Recognizing a mixed polar and hydrophobic site on a DUF3006 protein

The site on this DUF3006 family protein from Halobacteria posed a problem of mixed chemistry. A helix presented leucines among charged side chains, the loop after it offered backbone hydrogen bonds, and acidic groups lay nearby. An 86-residue minibinder had to complement this surface while repaying the cost of stripping water from it. All structures and outcomes described here were computed, and none was measured by experiment.

Target sequence: MSTYTAVVDRIVDGETAVLLLEESDGHDTQLDLPAGDLPTDAQREGAVLTVTLVDGAVTSIQYQPTATHERRESAQKRLDRLSTPLRERNEESADDGAEHDS

Starting binder sequence: SLLTIKEALEAFKKNGYYGVEKSMIKELERKYGFTFEFRKQPKGYVNIIYRRGKEAREIDLEEQNVSPKEVLKLKKEAYPPRINAQ

The two are predicted to dock like this:
Amino acid sequence: MSTYTAVVDRIVDGETAVLLLEESDGHDTQLDLPAGDLPTDAQREGAVLTVTLVDGAVTSIQYQPTATHERRESAQKRLDRLSTPLRERNEESADDGAEHDS
Amino acid sequence: SLLTIKEALEAFKKNGYYGVEKSMIKELERKYGFTFEFRKQPKGYVNIIYRRGKEAREIDLEEQNVSPKEVLKLKKEAYPPRINAQ
Repeated sequence: MSTYTAVVDRIVDGETAVLLLEESDGHDTQLDLPAGDLPTDAQREGAVLTVTLVDGAVTSIQYQPTATHERRESAQKRLDRLSTPLRERNEESADDGAEHDS
Repeated sequence: SLLTIKEALEAFKKNGYYGVEKSMIKELERKYGFTFEFRKQPKGYVNIIYRRGKEAREIDLEEQNVSPKEVLKLKKEAYPPRINAQ
């Protein structure tokens, strides 16, 4: 019996869910299932699931809504850390032409 | 200076970044609402610029020690797809 964290990578033609099972060694294993086999609230890209396999067969799929939200936020934060704003010409703040007497 | 997608892919390959295809970039633009631009850097490196809505950001791949494939994967994780993307 093996339990995996999985993410819905995509839904093909509205019928096939492509899951990426996260392996302990850092590799993802692709698993394709009918989209209707997923919990209703998890039938969308980015949904995080807990998947249980017994002898290579899926026996349980549980949607993780909190983890789904947290992963999206974590990915957004990581992208923000990796990037810088393109703000070279966005500063249209009030005209503050250096009226200071210093 | 900005590069075309084709030029950027060639530069990625020359810098040892593999696994990035034009179709991956186009899918993200269409499916997730990104607009990607590629800014040429010294030594043939390429920065990724992305725009989504009002946000515009730039990633220096060499400085951040991150591959363009990882960046594209993070974009997919961080943003919901558009509803009618296939």

In the starting model, the binder's third strand paired with target T84 and L86, its third helix lay against the target helix around L79, and its second helix reached target E45. Each variant was made from, and compared with, the best design so far, called the incumbent. Residues belong to the binder unless labelled as the target's.

The first edit, D60→I, replaced a loop aspartate that only grazed target L82. With it included, the binder was predicted to track the incumbent closely. The isoleucine found no lasting contact, so its added hydrophobic surface probably went unused.

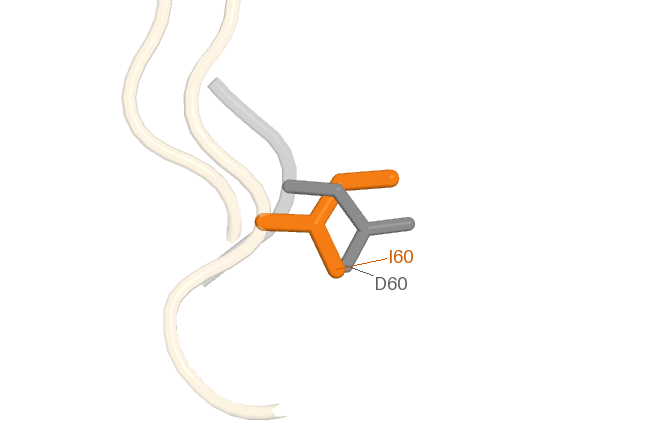
The D60→I site, with no target residue near enough to draw; close-ups show old side chains in gray, new ones in orange and target residues in blue. Dashes in these pictures mark polar contacts in a single prediction; the discussion ignores those that don't recur across predictions.

Q64→L changed a loop glutamine that rested against target L82. This variant fell far short of the incumbent in predicted binding. No reliable pose emerged, leaving the cause uncertain. Although leucine seemed a natural partner for leucine, the loop may have needed a polar group here.

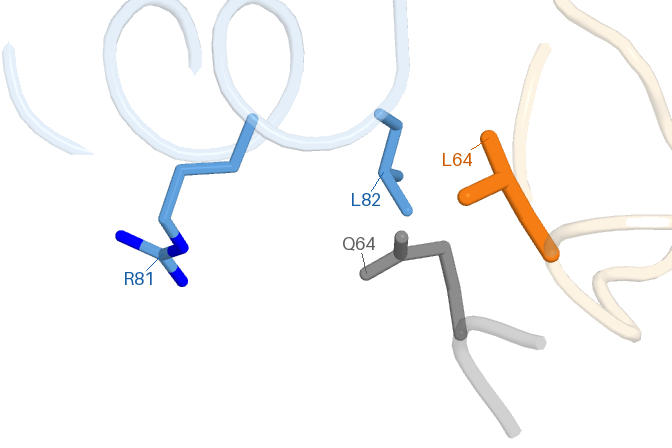
Q64→L beside target R81 and L82.

K31→Y/I49→Y/R57→N/Q64→M altered a salt bridge to target E45, packing against target L86 and L82, and an arginine that hydrogen-bonded to target D80 and S83 while lying along the loop. With these edits introduced, computed affinity fell. The complex could not be modelled with confidence. Asparagine's shorter reach was one plausible cause among several.

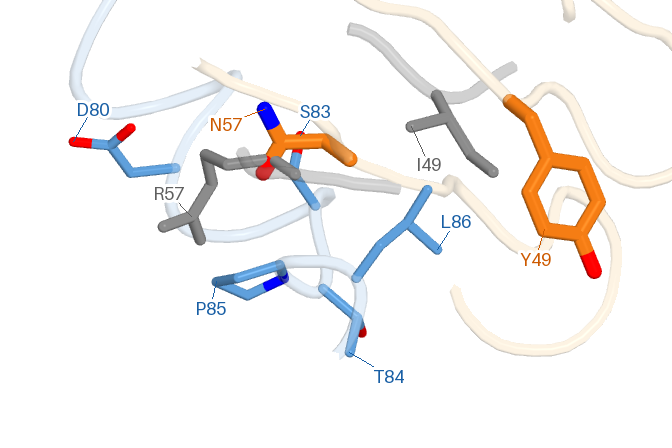
R57→N and I49→Y with target D80 and S83 through L86.

In E58→I/L74→F/E77→K/P81→S, the old E58 paired with the backbone of target T84 and touched target L86, while L74 packed against target A75, R78 and L79. E77 brushed target R72 and A75, and P81 rested on target E45. Predicted binding strength seemed level with the incumbent's. I58 and F74 kept their predecessors' contacts, whereas K77 and S81 held none. The pose shifted, trading polar bonds to target E45 for new packing by R30, Y32 and F34, changes that may have cancelled out.

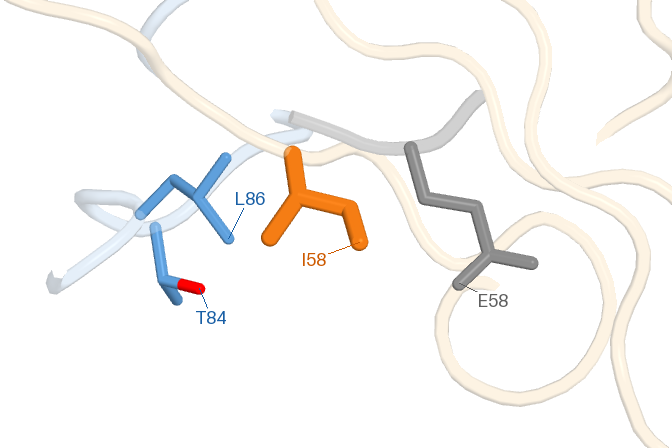
E58→I beside target T84 and L86.

K14→R exchanged a first-helix lysine that had no stable target contact. The binder was expected to perform about as well as the incumbent. Arginine made no contact either, as might be expected of a conservative edit outside the interface.

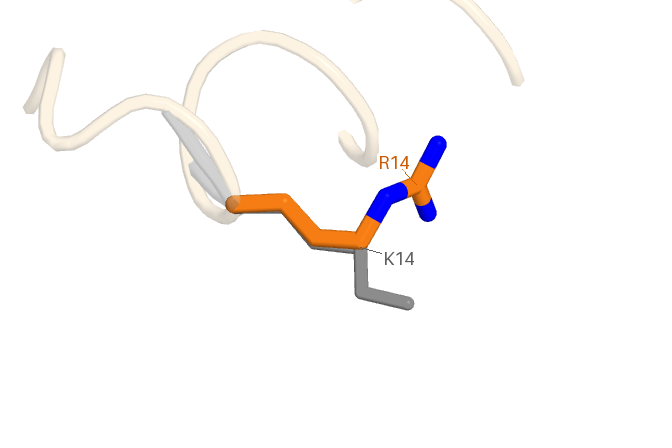
The K14→R site, with the old binder laid onto the new pose and no target residue near enough to draw.

K75→L changed a third-helix lysine that lay against target L79. This binder outperformed the incumbent in predicted binding and replaced it. Leucine kept the same partner, probably supplying a better hydrophobic match without bringing a charge to the contact.

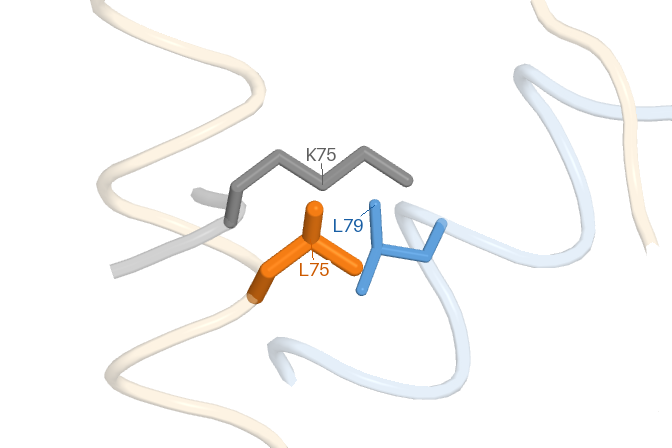
K75→L against target L79.

I59→M/E70→A/E77→D/A78→L involved I59's packing against target L82 and S83, E70's salt bridge to target R78, and E77's glancing contacts. A78 sat against target A75 and Q76, hydrogen-bonding to the latter through its backbone. Modelled affinity dropped sharply, and no dependable pose was found. Leucine may have crowded a space suited to alanine, though that edit was not isolated.

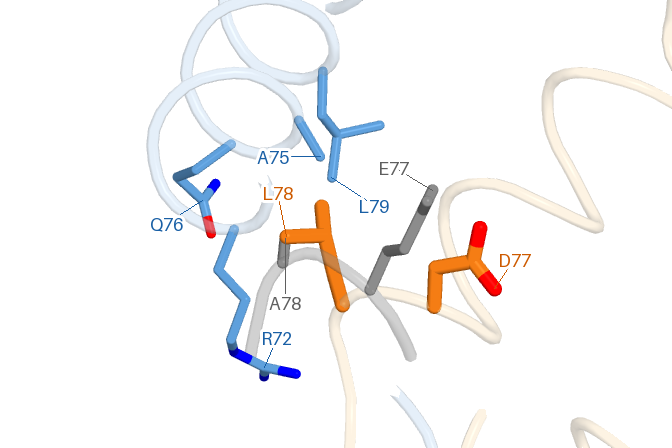
A78→L and E77→D with target R72, A75, Q76 and L79.

Y32→E/R57→K/E58→Y/L75→P replaced a tyrosine then just touching target E45, the two strand residues holding target S83 through P85, and the leucine on target L79. Predicted binding appeared far weaker than the incumbent's. With no trustworthy pose, the reasons were conjectural: proline could disrupt the helix, glutamate could repel target E45, and lysine lacked arginine's broad hydrogen-bonding group.

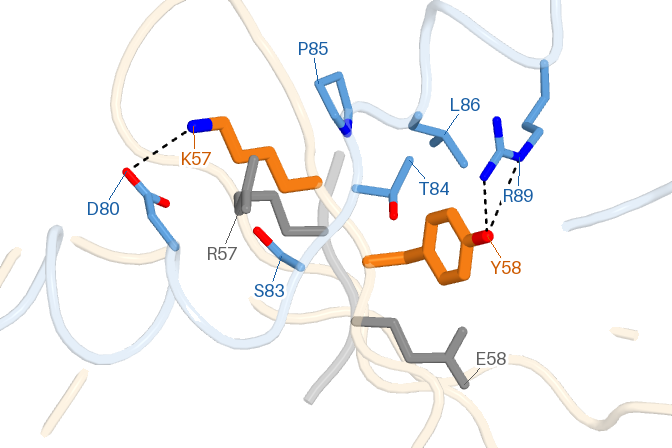
R57→K and E58→Y with target D80, S83 through L86, and R89.

E70→D shortened the side chain that formed a salt bridge with target R78. With aspartate in place, the binder was predicted to keep pace with the incumbent. The bridge disappeared, suggesting that it had contributed little.

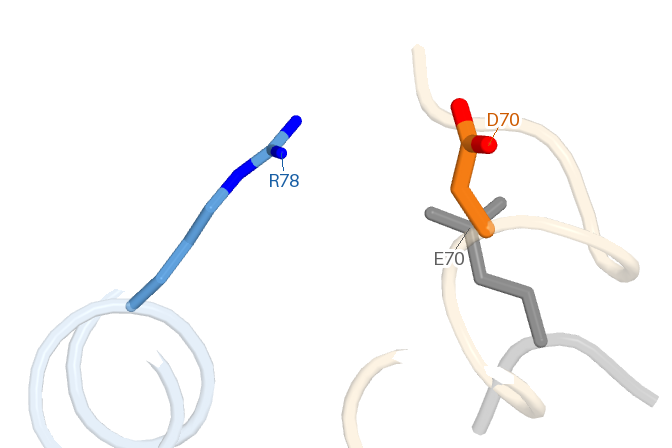
E70→D near target R78.

E77→D shortened the glutamate that skimmed target R72 and A75. This variant matched the incumbent in computed binding. Aspartate packed against target R71 and formed a salt bridge with it, but the attraction may only have repaid the cost of displacing water.

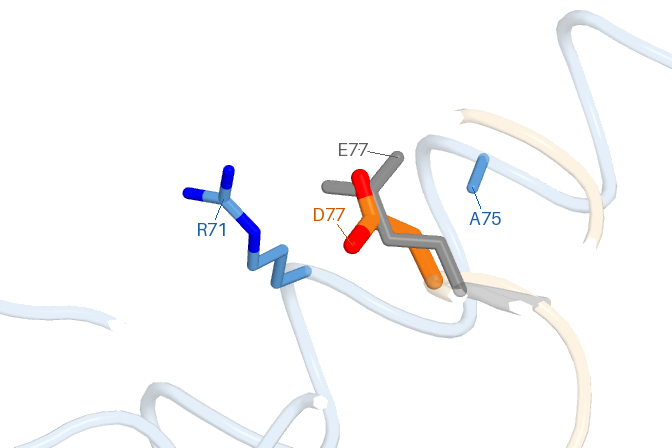
E77→D with target R71 and A75.

K31→R/L74→D/E77→A/N84→P changed the leucine lying on target A75, R78 and L79, the lightly engaged E77, and two residues that had no persistent contact in the incumbent. With these edits introduced, predicted affinity rose greatly, and the variant became the incumbent. R31 formed a salt bridge with target E45, and D74 formed another with target R78 while still touching target L79. A77 remained marginal and P84 held no contact, but the neighboring A85 gained a backbone hydrogen bond to target D13. E27 no longer sat close to the like charge of target E45, while hydrogen bonds from Y50 to target S83 and from A78 to target Q76 were lost. Better charge pairing and a proline-stiffened tail were plausible contributors, but no single edit could be credited.

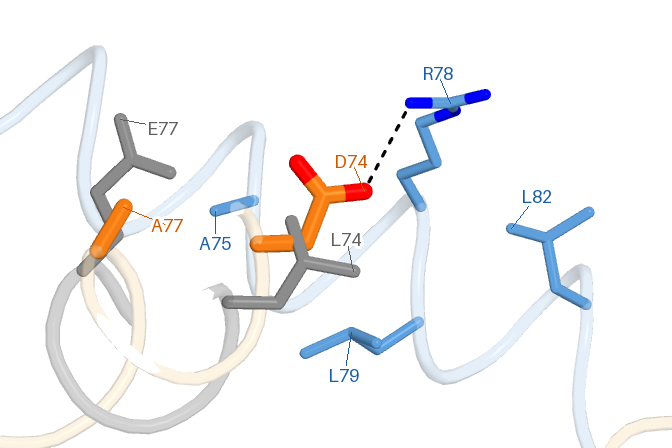
L74→D and E77→A with target A75, R78, L79 and L82.

Y32→H/I49→V/A56→E/E58→Y altered a hydrogen bond to target E45 and three residues packed around target L86, of which A56 and E58 also paired with the target backbone. Binding strength was predicted to be far below the incumbent's. The pairing and packing survived, but H32 scarcely reached target E45, E27 again approached that acid, and A85 lost target D13. These changes may have outweighed new contacts from Y50 and P80.

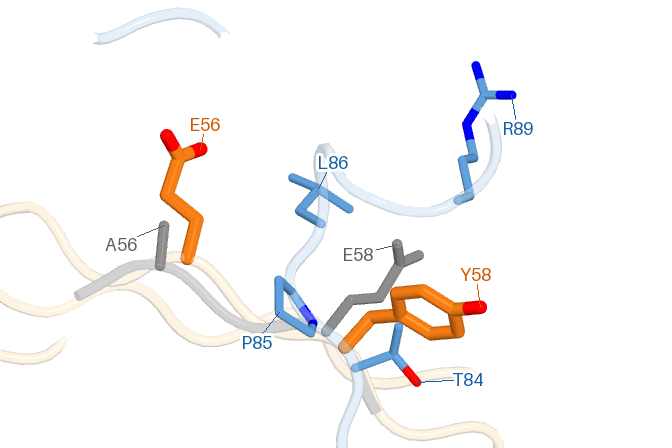
E58→Y and A56→E with target T84, P85, L86 and R89.

A85→P changed the tail residue whose backbone bonded to target D13. With this edit alone, the binder was expected to underperform the incumbent by a wide margin. The bond vanished, and R39 came near the like charge of target R89. Proline has no amide hydrogen and restricts the backbone, either of which could explain the lost bond.

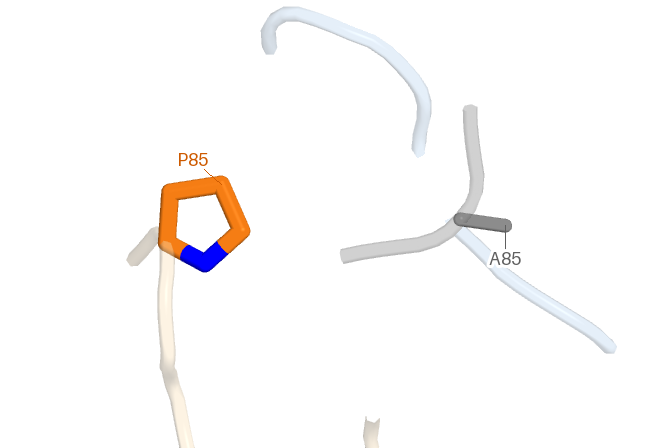
The A85→P site, with the old binder laid onto the new pose and no target residue near enough to draw.

R31→K/Y50→F/D74→L/A77→E restored three starting residues and removed the hydroxyl from a tyrosine that grazed target L79 and S83. R31 and D74 had bridged to target E45 and R78, while A77 had made little contact. This binder trailed the incumbent badly in predicted binding. K31 kept its salt bridge and F50 packed against target S83, but L74 offered target R78 only packing. A85 lost target D13 even with P84 present, suggesting that the proline alone could not secure the tail.

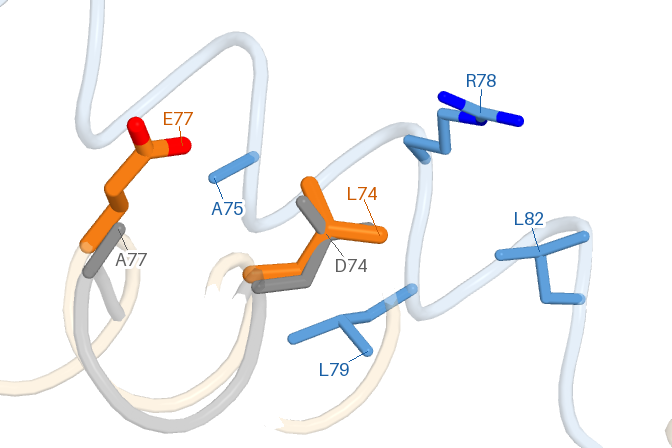
D74→L and A77→E with target A75, R78, L79 and L82.

L61→V/Q64→E/K73→R/R82→L changed two loop residues without lasting contacts, the glutamine on target L82, and a lysine at the fringe of target D28. Computed affinity held steady. Each replacement behaved much like its predecessor, and Y50 regained its bond to target S83. E64 still packed against target L82, consistent with a preference for a polar side chain there.

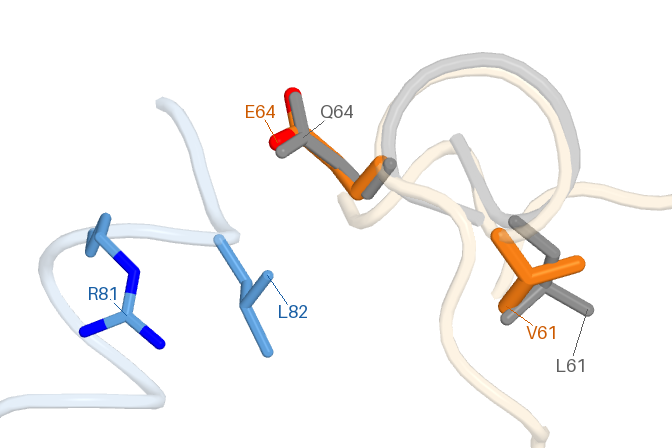
Q64→E and L61→V with target R81 and L82.

A56→E/E58→L/L75→F/A85→G involved the strand residues paired with target L86 and T84, the leucine on target L79, and the alanine bonded to target D13. Predicted binding seemed much weaker than the incumbent's. The first three positions kept their contacts, but G85 only brushed the target, and E27 again neared target E45. Glycine's flexibility may have loosened the tail, although A56→E, present in another much weaker variant, was also suspect.

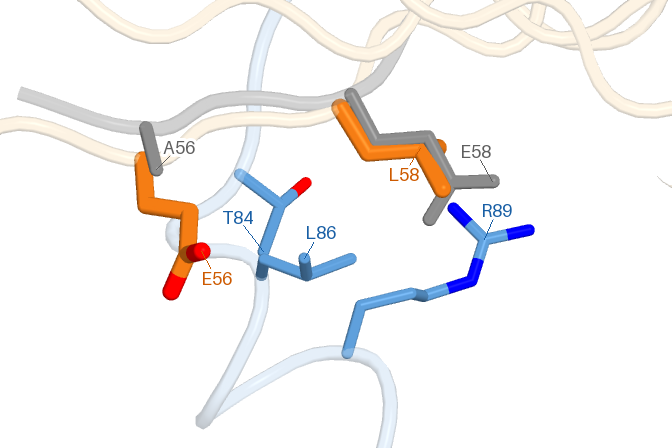
E58→L and A56→E with target T84, L86 and R89.

The best design overall carried K31→R/L74→D/K75→L/E77→A/N84→P. Its interface was modelled with confidence, and its predicted binding far exceeded that of the starting design.

Final binder sequence: SLLTIKEALEAFKKNGYYGVEKSMIKELERRYGFTFEFRKQPKGYVNIIYRRGKEAREIDLEEQNVSPKEVLKDLKAAYPPRIPAQ

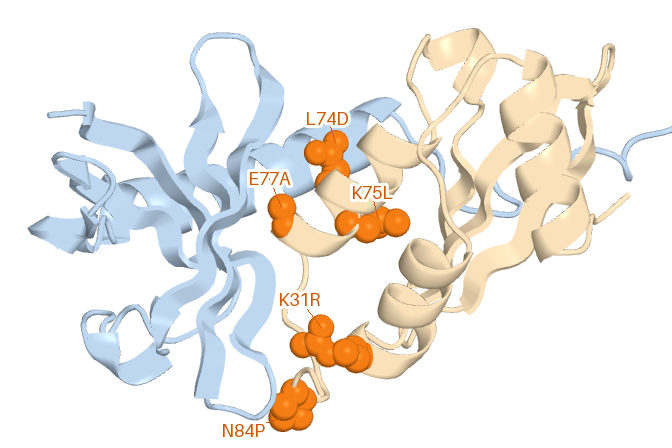
The whole final complex, with the target in pale blue, the binder in pale orange and side chains that differ from the start as orange spheres.

For this target, the predictions favored a strand at positions 56 to 59 running along the target loop, with A56 and E58 pairing through their backbones, R57 bonding to target S83, and I49 and I59 covering target L86 and L82. They favored leucine at 75 against target L79, a small alanine at 78, and glutamine or glutamate at 64. The preferred polar arrangement placed R31 and Y32 at target E45, D74 at target R78, K76 at target D9, and the A85 backbone at target D13, although most of these were never tested singly. The clearest things to avoid were leucine at 64 and proline at 85. Glutamate at 56, proline at 75, leucine at 78 and replacements for R57 were suspect only from grouped edits. Changes at 14, 60, 70 and 77 made little predicted difference on their own, even when a salt bridge was gained or lost.